# Minibinder design against a Moniliophthora roreri Kre9/Knh1-like protein

The target is a protein from the fungus Moniliophthora roreri that contains a yeast cell wall synthesis Kre9/Knh1-like N-terminal domain. The sequence used here may cover only one domain of it.

Target sequence: MVALRSLAPLAFASYAAAFISISGPNNPVAGAQTDIAWASSPTDPATFRLFLMDFDRLPFSLKQDFGEIRTADGRVTITFNANLPTDLNYVFRAVNASWVDQVFSTSGDFRLRPVGTIL

The binder is a 67-residue miniprotein.

Starting binder sequence: QSEEEIRRAASYATLKEVFLNYRAGRPSRVDEVSKENWEKFLEYMKENRPEDEELIRALEEFIKEHF

This is the structural model for those sequences.
């Protein structure tokens, strides 16, 4: 089975299967707070666990665990650890809190600005 | 769950996604993962998700044929 790149099948599959569609952060800075937002539907899981994952180095590794989050909140404020490297690409993952190897969605990749960056 | 178990599970979720994309014919990074890491992922699946018999069998076959 060959994966199709057409807008209709991809958009249809992505929205239907990519529950808790989590967004990347705006202007993320190591050691600083940022707001994370997601889209969801009533049929999505009531909670998820939020991970920050390395996206550059295989096997990808967990860099920060933000814990369990209520899906209905639609957003959360998190704080990045200050010791996170700024030369890596990261993604957020929303995962099943009871089955953390089940990924609900993955954000676009991003880099962190250095500690102390003023926005 | 121990912190180590969570870290393993999180990393293997990435490998699962890579493998499923490969099987579906979608773009994947399957060649960027070592045989050793695929074997560790297979062990993880057998230990923690034994009910996923089709994925386990497909992964065994992939490792045998690809390497």
């Amino acid at each position: 089975m060959v994966a199709l790149r057409s807008l209709a099948p991809l958009a249809f599959a992505s929205y239907a299967a990519a529950f808790i569609s989590i967004s990347g952060p705006n202007n993320p800075v190591a050691g600083a707070q940022t707001d994370i937002a997601w889209a969801s539907s009533p049929t999505d899981p009531a909670t998820f666990r939020l991970f920050l994952m390395d996206f550059d180095r295989l096997p990808f590794s967990l860099k920060q665990d933000f814990g369990e989050i209520r899906t209905a909140d639609g957003r959360v404020t998190i704080t990045f650890n200050a010791n996170l490297p700024t030369d890596l690409n990261y993604v957020f993952r929303a995962v099943n809190a009871s089955w953390v190897d089940q990924v609900f969605s993955t954000s676009g990749d991003f880099r962190l600005r250095p500690v102390g960056t003023i926005l | 769950q121990s912190e180590e178990e969570i870290r393993r599970a999180a990393s293997y979720a990435t490998l699962k996604e890579v493998f499923l994309n490969y099987r579906a014919g979608r773009p994947s990074r399957v060649d960027e993962v070592s045989k050793e890491n695929w074997e560790k992922f297979l062990e993880y699946m057998k230990e923690n998700r034994p009910e996923d018999e089709e994925l386990i069998r497909a992964l065994e076959e992939f490792i045998k044929e690809h390497f």

The site on the target has a central strand surface, which includes Phe51, Met53 and Arg93, and two flanking loops. One is largely hydrophobic and carries Phe55, Leu58, Pro59, Phe60, Ser61 and Leu62. The other carries Trp99, Val100, the acidic Asp101 and Val103. The starting binder meets this site with its first helix, supported by its second helix and by loop residues.

All structures and binding effects here are computational predictions, and none comes from experimental measurement. Each candidate is made from the running best and compared with it, beginning with the starting design.

Candidate 1. Binder Tyr44, in the second helix, is mutated to Asp. The tyrosine hydrogen-bonds to target Asp101. Predicted binding is reduced, and the mutation is dropped. The binder cannot be placed on the target with confidence, so there are no reliable new contacts to describe. Aspartate is probably too short to replace the tyrosine, and it brings a negative charge toward another acid.

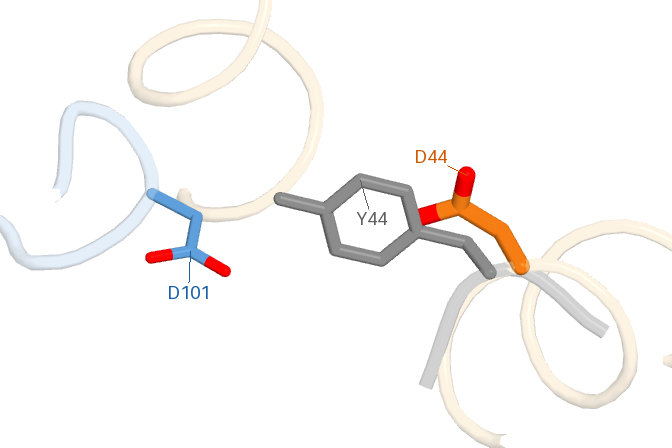
Tyr44 to Asp near target Asp101, with the variant laid onto the earlier pose; in the close-ups the old side chain is gray, the new one orange and target residues blue. Throughout, dashed lines are the polar contacts of just the one model drawn; the discussion ignores those that don't recur across predictions.

Candidate 2. The mutation is Arg7 to Lys, in the binder's first helix. The arginine lies against target Leu62 and hydrogen-bonds to its backbone. Predicted binding is essentially unchanged, and Arg7 stays. Lysine keeps the packing against Leu62 without the hydrogen bond. This suggests that the bond is dispensable as long as a long, basic side chain covers the leucine.

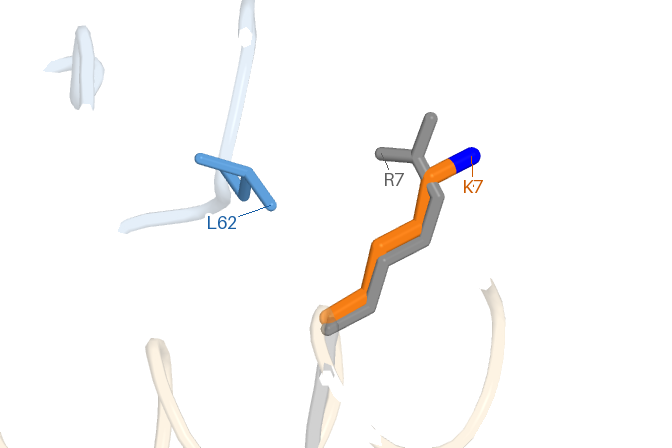
Arg7 to Lys, beside target Leu62.

Candidate 3. Binder Thr14 to Tyr changes a first-helix residue that touches target Phe60 and hydrogen-bonds to target Arg93. Computed binding goes down sharply, so the threonine is kept. No dependable bound arrangement emerges. A likely explanation is that threonine's methyl and hydroxyl suit a tight space between a hydrophobic residue and a polar one, where a tyrosine ring would hold the helix away.

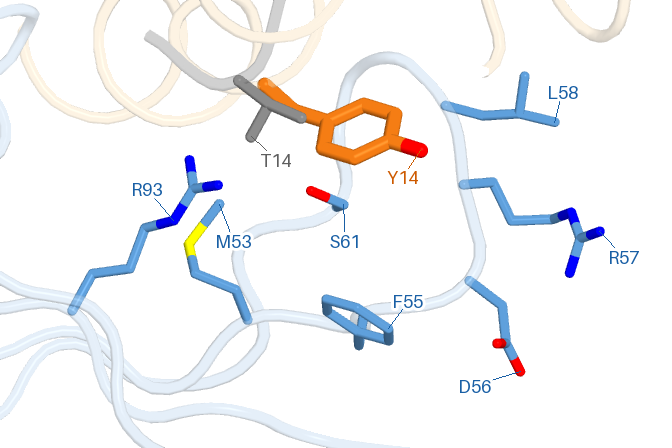
Thr14 to Tyr, with target Met53, Phe55, Leu58, Ser61 and Arg93 among the residues drawn.

Candidate 4. Two binder mutations come together, Arg7 to Asn and Tyr44 to Val. The original residues hydrogen-bond to opposite flanks of the target, Arg7 to the backbone of Leu62, which it also covers, and Tyr44 to Asp101. The pair is computed to be strongly unfavorable and is discarded. The binder's position on the target becomes uncertain. Both replacements are shorter and valine has no hydroxyl, so both flanks may be weakened, but the effects cannot be separated.

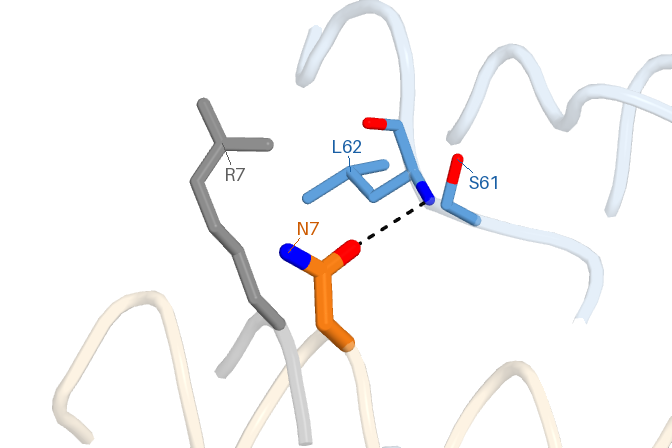
Arg7 to Asn, one of the two mutations, with target Ser61 and Leu62.

Candidate 5. Binder Glu17, which forms a salt bridge from the first helix to target Arg93, is mutated to Gln. Computed binding stays about level, and the starting design remains the running best. Glutamine has a similar shape but no charge, and it makes no lasting contact with the target. The salt bridge apparently contributes little, perhaps because water solvates the two charges about as well as they satisfy each other.

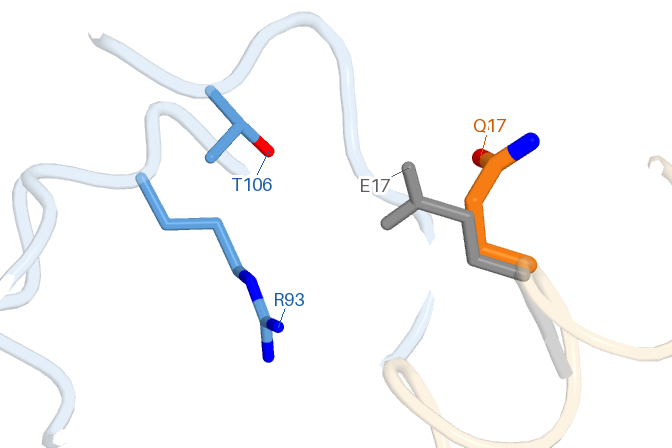
Glu17 to Gln, with target Arg93 and Thr106.

Candidate 6. Next is binder Ala13 to Gly, in the first helix, where the alanine methyl rests against target Asp101. Predicted binding is improved, and this candidate becomes the running best. Glycine only grazes target Asp101 and Val103, so added contact does not explain the gain. Glycine usually costs some helix stability, but here removing the methyl may relieve crowding against the target's Asp101 loop.

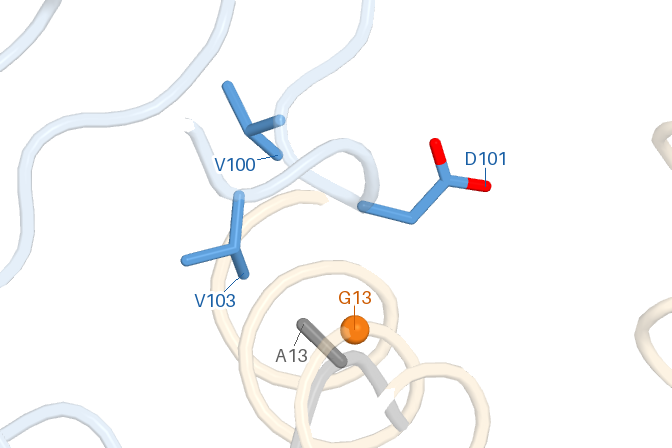
Ala13 to Gly, facing target Val100, Asp101 and Val103.

Candidate 7. Binder Ser11 is mutated to Lys. From the first helix, the serine hydrogen-bonds to the backbone of target Phe60. The predicted effect is positive, and Lys11 joins Gly13 in the running best. The lysine gives up that bond and lies against target Pro59, while binder Ala10 gains contact with target Leu62. The long side chain plausibly covers the proline while leaving its charged tip in a polar environment.

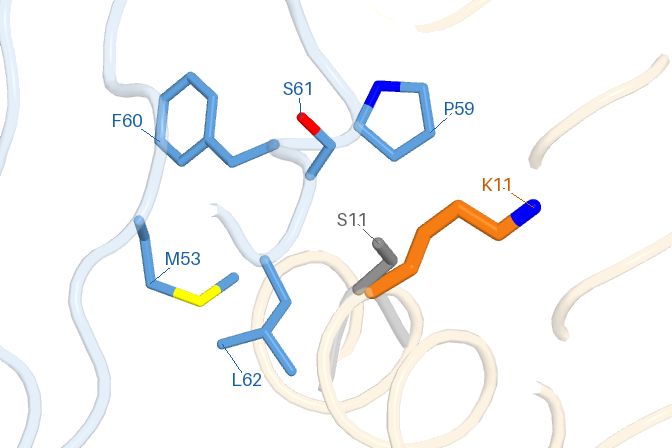
Ser11 to Lys, with target Met53, Pro59, Phe60, Ser61 and Leu62.

Candidate 8. The binder's first helix takes two mutations, Tyr12 to Val and Leu20 to Arg. Neither original residue has a persistent contact with the target. Computed binding goes up by a large margin, and both are carried forward. Val12 now touches target Asp101, while Arg20 stays off the interface. Binder Lys11 also reaches target Ser61, and binder Thr14 packs against target Pro59 and hydrogen-bonds to its backbone. Some packing is lost, between binder Ala10, Thr14 and Arg29 and target Leu62, Arg93 and Phe60, respectively. The helix appears to settle into a slightly different seat, although neither mutation can be credited alone.

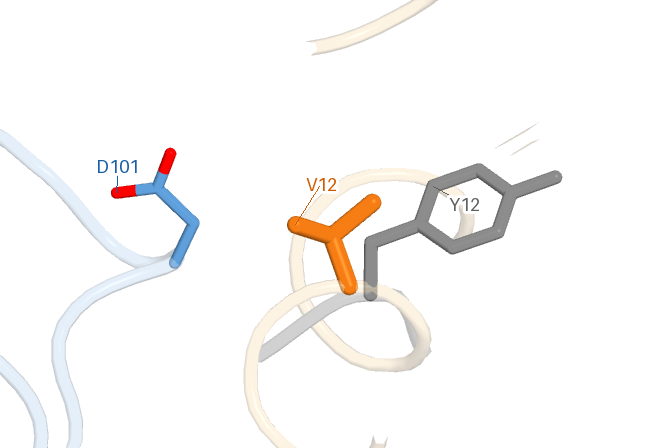
Tyr12 to Val, one of the two mutations, beside target Asp101.

Candidate 9. Binder Lys11, now lying against target Pro59 and Ser61, is mutated to Met. The change is predicted to destabilize the complex considerably, and the lysine stays. Methionine still meets Pro59 but not Ser61. Binder Thr14 loses its hydrogen bond to the Pro59 backbone, although binder Arg29 regains contact with target Phe60. Since methionine is similar in length to lysine, the charged, polar tip seems to matter here.

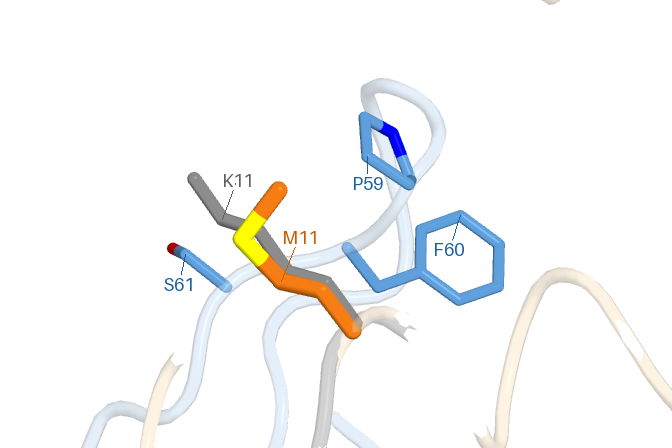
Lys11 to Met, with target Pro59, Phe60 and Ser61.

Candidate 10. This candidate combines binder Ile6 to Phe, in the first helix, with Asn37 to Val, in the second. Ile6 sits against target Phe51, and Asn37 against target Pro59. Predicted binding is greatly reduced, and neither mutation is retained. Val37 keeps the proline contact, while Phe6 spreads over target Arg49, Phe51, Asp65 and Val100. The ring may be too large for its place, but this pair alone cannot show which mutation is responsible.

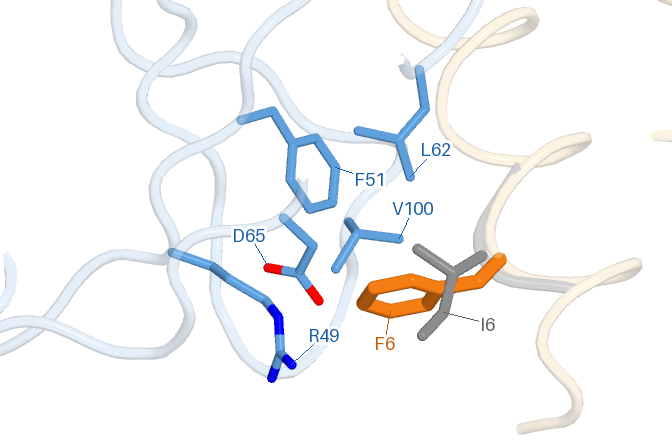
Ile6 to Phe, one of the two mutations, with target Arg49, Phe51, Leu62, Asp65 and Val100.

Candidate 11. In the loop between the binder's first two helices, Glu32 is mutated to Ile. The glutamate packs against target Leu58 in the running best. The predicted effect is strongly negative, so Glu32 remains. Isoleucine merely brushes target Leu58 and Phe60, and binder Thr14 and Leu15 lose their contacts with target Pro59, including the backbone hydrogen bond. Binder Ala10 regains target Leu62, and binder Glu17 re-forms its salt bridge to target Arg93, without making up the difference. The branched side chain may reshape the binder's loop and shift the first helix off the proline.

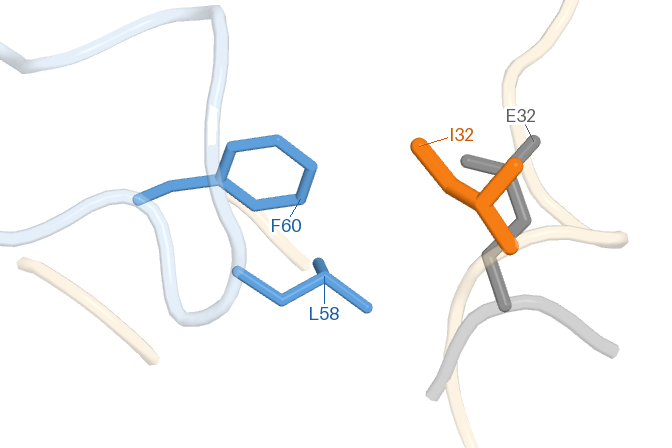
Glu32 to Ile, with target Leu58 and Phe60.

Candidate 12. Binder Ile6 to Phe is now made by itself, again replacing the isoleucine that contacts target Phe51. Computed binding drops steeply, and Ile6 is kept. The ring once more touches target Arg49, Phe51, Asp65 and Val100. This mutation is therefore enough to account for the loss in candidate 10, leaving the effect of Val37 unknown. A wider footprint does not ensure a better fit, and the ring may crowd the charged Arg49 and Asp65 of the target.

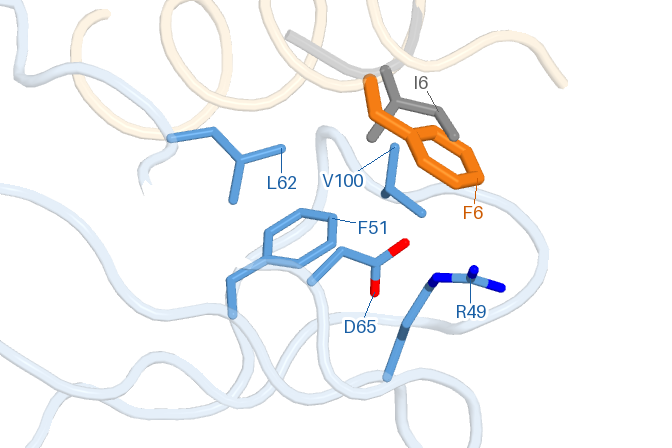
Ile6 to Phe as a single mutation, with target Arg49, Phe51, Leu62, Asp65 and Val100.

Candidate 13. Binder Lys11 to Phe puts an aromatic ring in place of the side chain touching target Pro59 and Ser61. The mutation is computed to be highly unfavorable and is not carried forward. Phenylalanine contacts Pro59 but not Ser61, and binder Thr14 and Leu15 come away from the proline. Binder Arg29 gains a hydrogen bond to the backbone of target Phe55. As with methionine, covering Pro59 with a nonpolar group seems insufficient, and both replacements cost Thr14 its bond to the target backbone.

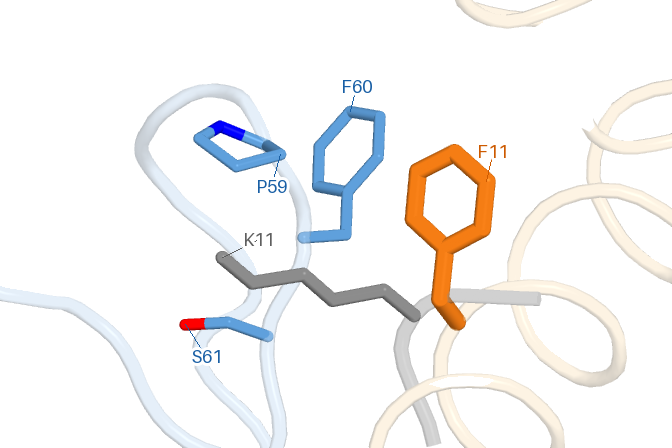
Lys11 to Phe, with target Pro59, Phe60 and Ser61.

Candidate 14. Binder Arg7 to Glu is paired with Lys16 to Ile, both in the first helix. Arg7 covers target Leu62 and bonds to its backbone, while Lys16 forms a salt bridge with target Asp101 in the running best. Together they are predicted to destabilize the complex substantially, and both are dropped. Glu7 makes only glancing contact with target Ser61 and Leu62, and Ile16 hardly reaches Asp101, though binder Arg29 picks up target Phe60. Losing a basic side chain on each flank is a plausible cause, but the share of each is unknown.

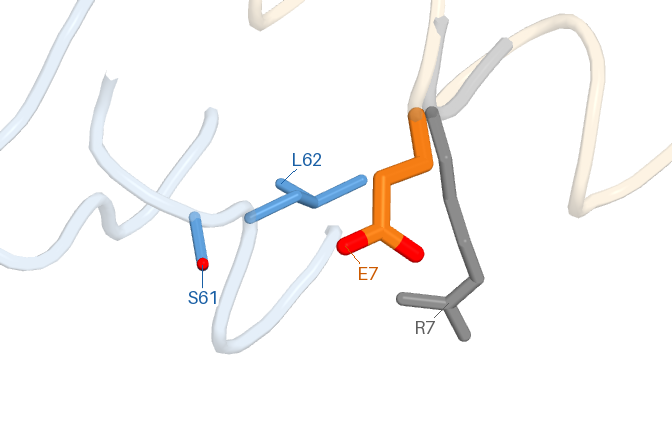
Arg7 to Glu, one of the two mutations, with target Ser61 and Leu62 and the old binder laid onto the new pose.

Candidate 15. Binder Gly13, in light contact with target Arg93, Asp101 and Val103, is mutated to Glu. Predicted binding is much reduced, and the glycine stays. The complex has no trustworthy modelled pose. Although glutamate could in principle pair with Arg93, it probably lacks the room, and it would also sit close to the like-charged Asp101.

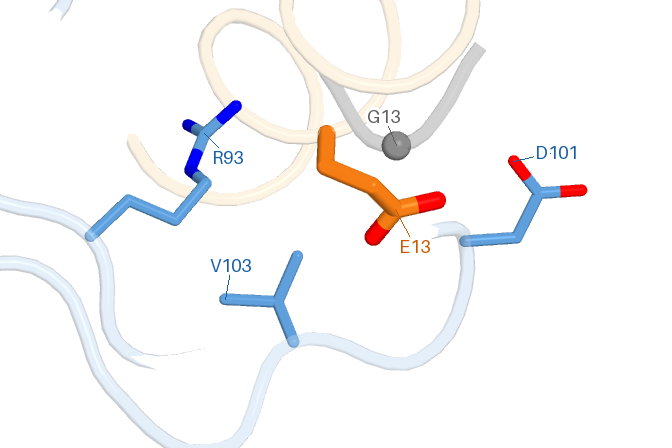
Gly13 to Glu, with target Arg93, Asp101 and Val103.

Candidate 16. The same binder position takes the mutation Gly13 to Asn, placing a neutral amide where glycine skims target Arg93, Asp101 and Val103. Computed binding goes down markedly, so the running best stands. Asparagine hydrogen-bonds to target Arg93 and the Val100 backbone, and packs against Asp101 and Val103. Binder Lys16, Glu17 and Arg29 gain polar contacts too. However, binder Thr14 loses its hold on target Pro59, and binder Arg7 its packing against target Leu62. With glycine favored over Ala, Glu and Asn, the simplest inference is that a side chain here disturbs the seating of the helix, even when it makes bonds of its own.

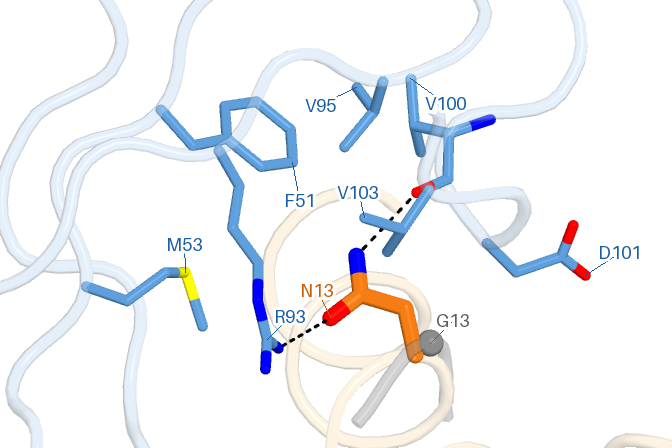
Gly13 to Asn, with target Arg93, Val100, Asp101 and Val103 among the residues drawn.

Candidate 17. Binder Asn37, which touches target Pro59 from the second helix, is mutated to Asp. The predicted effect is about neutral, and Asn37 is retained. Aspartate makes the same contact with the proline. The two side chains are nearly identical in shape, which suggests that the added charge matters little here.

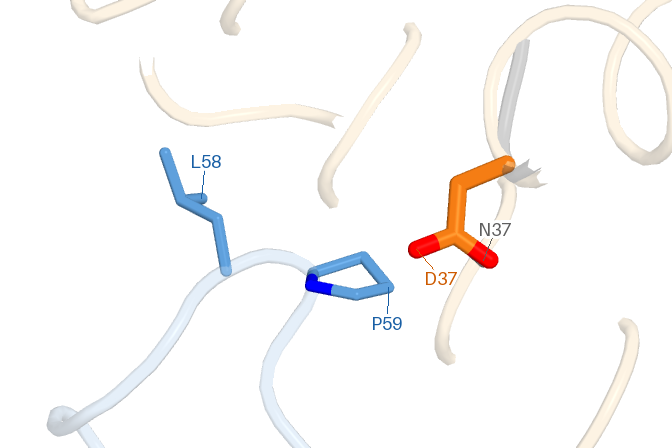
Asn37 to Asp, with target Leu58 and Pro59.

The best design overall is candidate 8, which carries Ser11 to Lys, Tyr12 to Val, Ala13 to Gly and Leu20 to Arg. Its predicted binding is greatly improved over the start, and its interface is modelled with confidence.

Final binder sequence: QSEEEIRRAAKVGTLKEVFRNYRAGRPSRVDEVSKENWEKFLEYMKENRPEDEELIRALEEFIKEHF

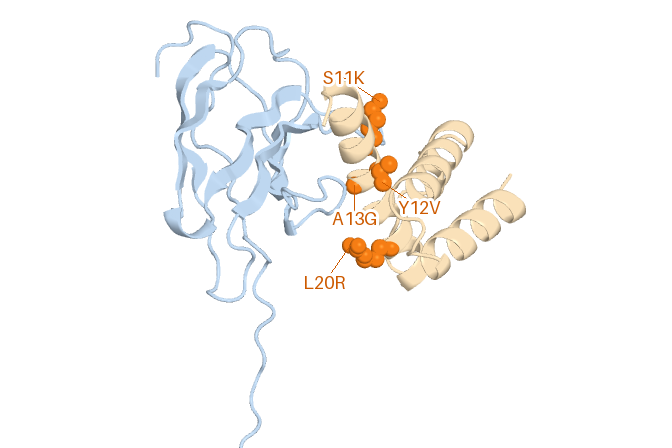
The whole final complex, with the target pale blue, the binder pale orange and the side chains that differ from the start as orange spheres.

For this target, the predictions favor a helix with compact side chains facing the central strands. Binder Ile6 and Ala10 cover target Phe51, with Ala10 also meeting Met53. Position 13 does best as glycine, and the small, polar Thr14 links target Arg93 to Pro59 and Phe60. Added bulk at positions 6, 13 and 14 is computed to be unfavorable, even where it adds contacts.

Along the target's hydrophobic loop, the predictions favor long side chains with charged tips: Arg or Lys at binder position 7 over Leu62, Lys11 across Pro59 and Ser61, and Glu32 against Leu58. Binder Leu15 and either Asn or Asp at position 37 also meet Pro59. The hydrophobic replacements tried at positions 11 and 32 are best avoided, and each disrupts the hydrogen bond from binder Thr14 to the Pro59 backbone.

Around target Asp101, the favored design offers a hydrogen-bond donor, binder Tyr44, and positive charges from binder Lys16 and Arg49, the latter also lying against target Trp99. Binder Val12 packs here too, though its predicted benefit is known only together with Arg20. Acidic residues at binder positions 13 and 44 are disfavored, while the salt bridge from binder Glu17 to target Arg93 appears optional.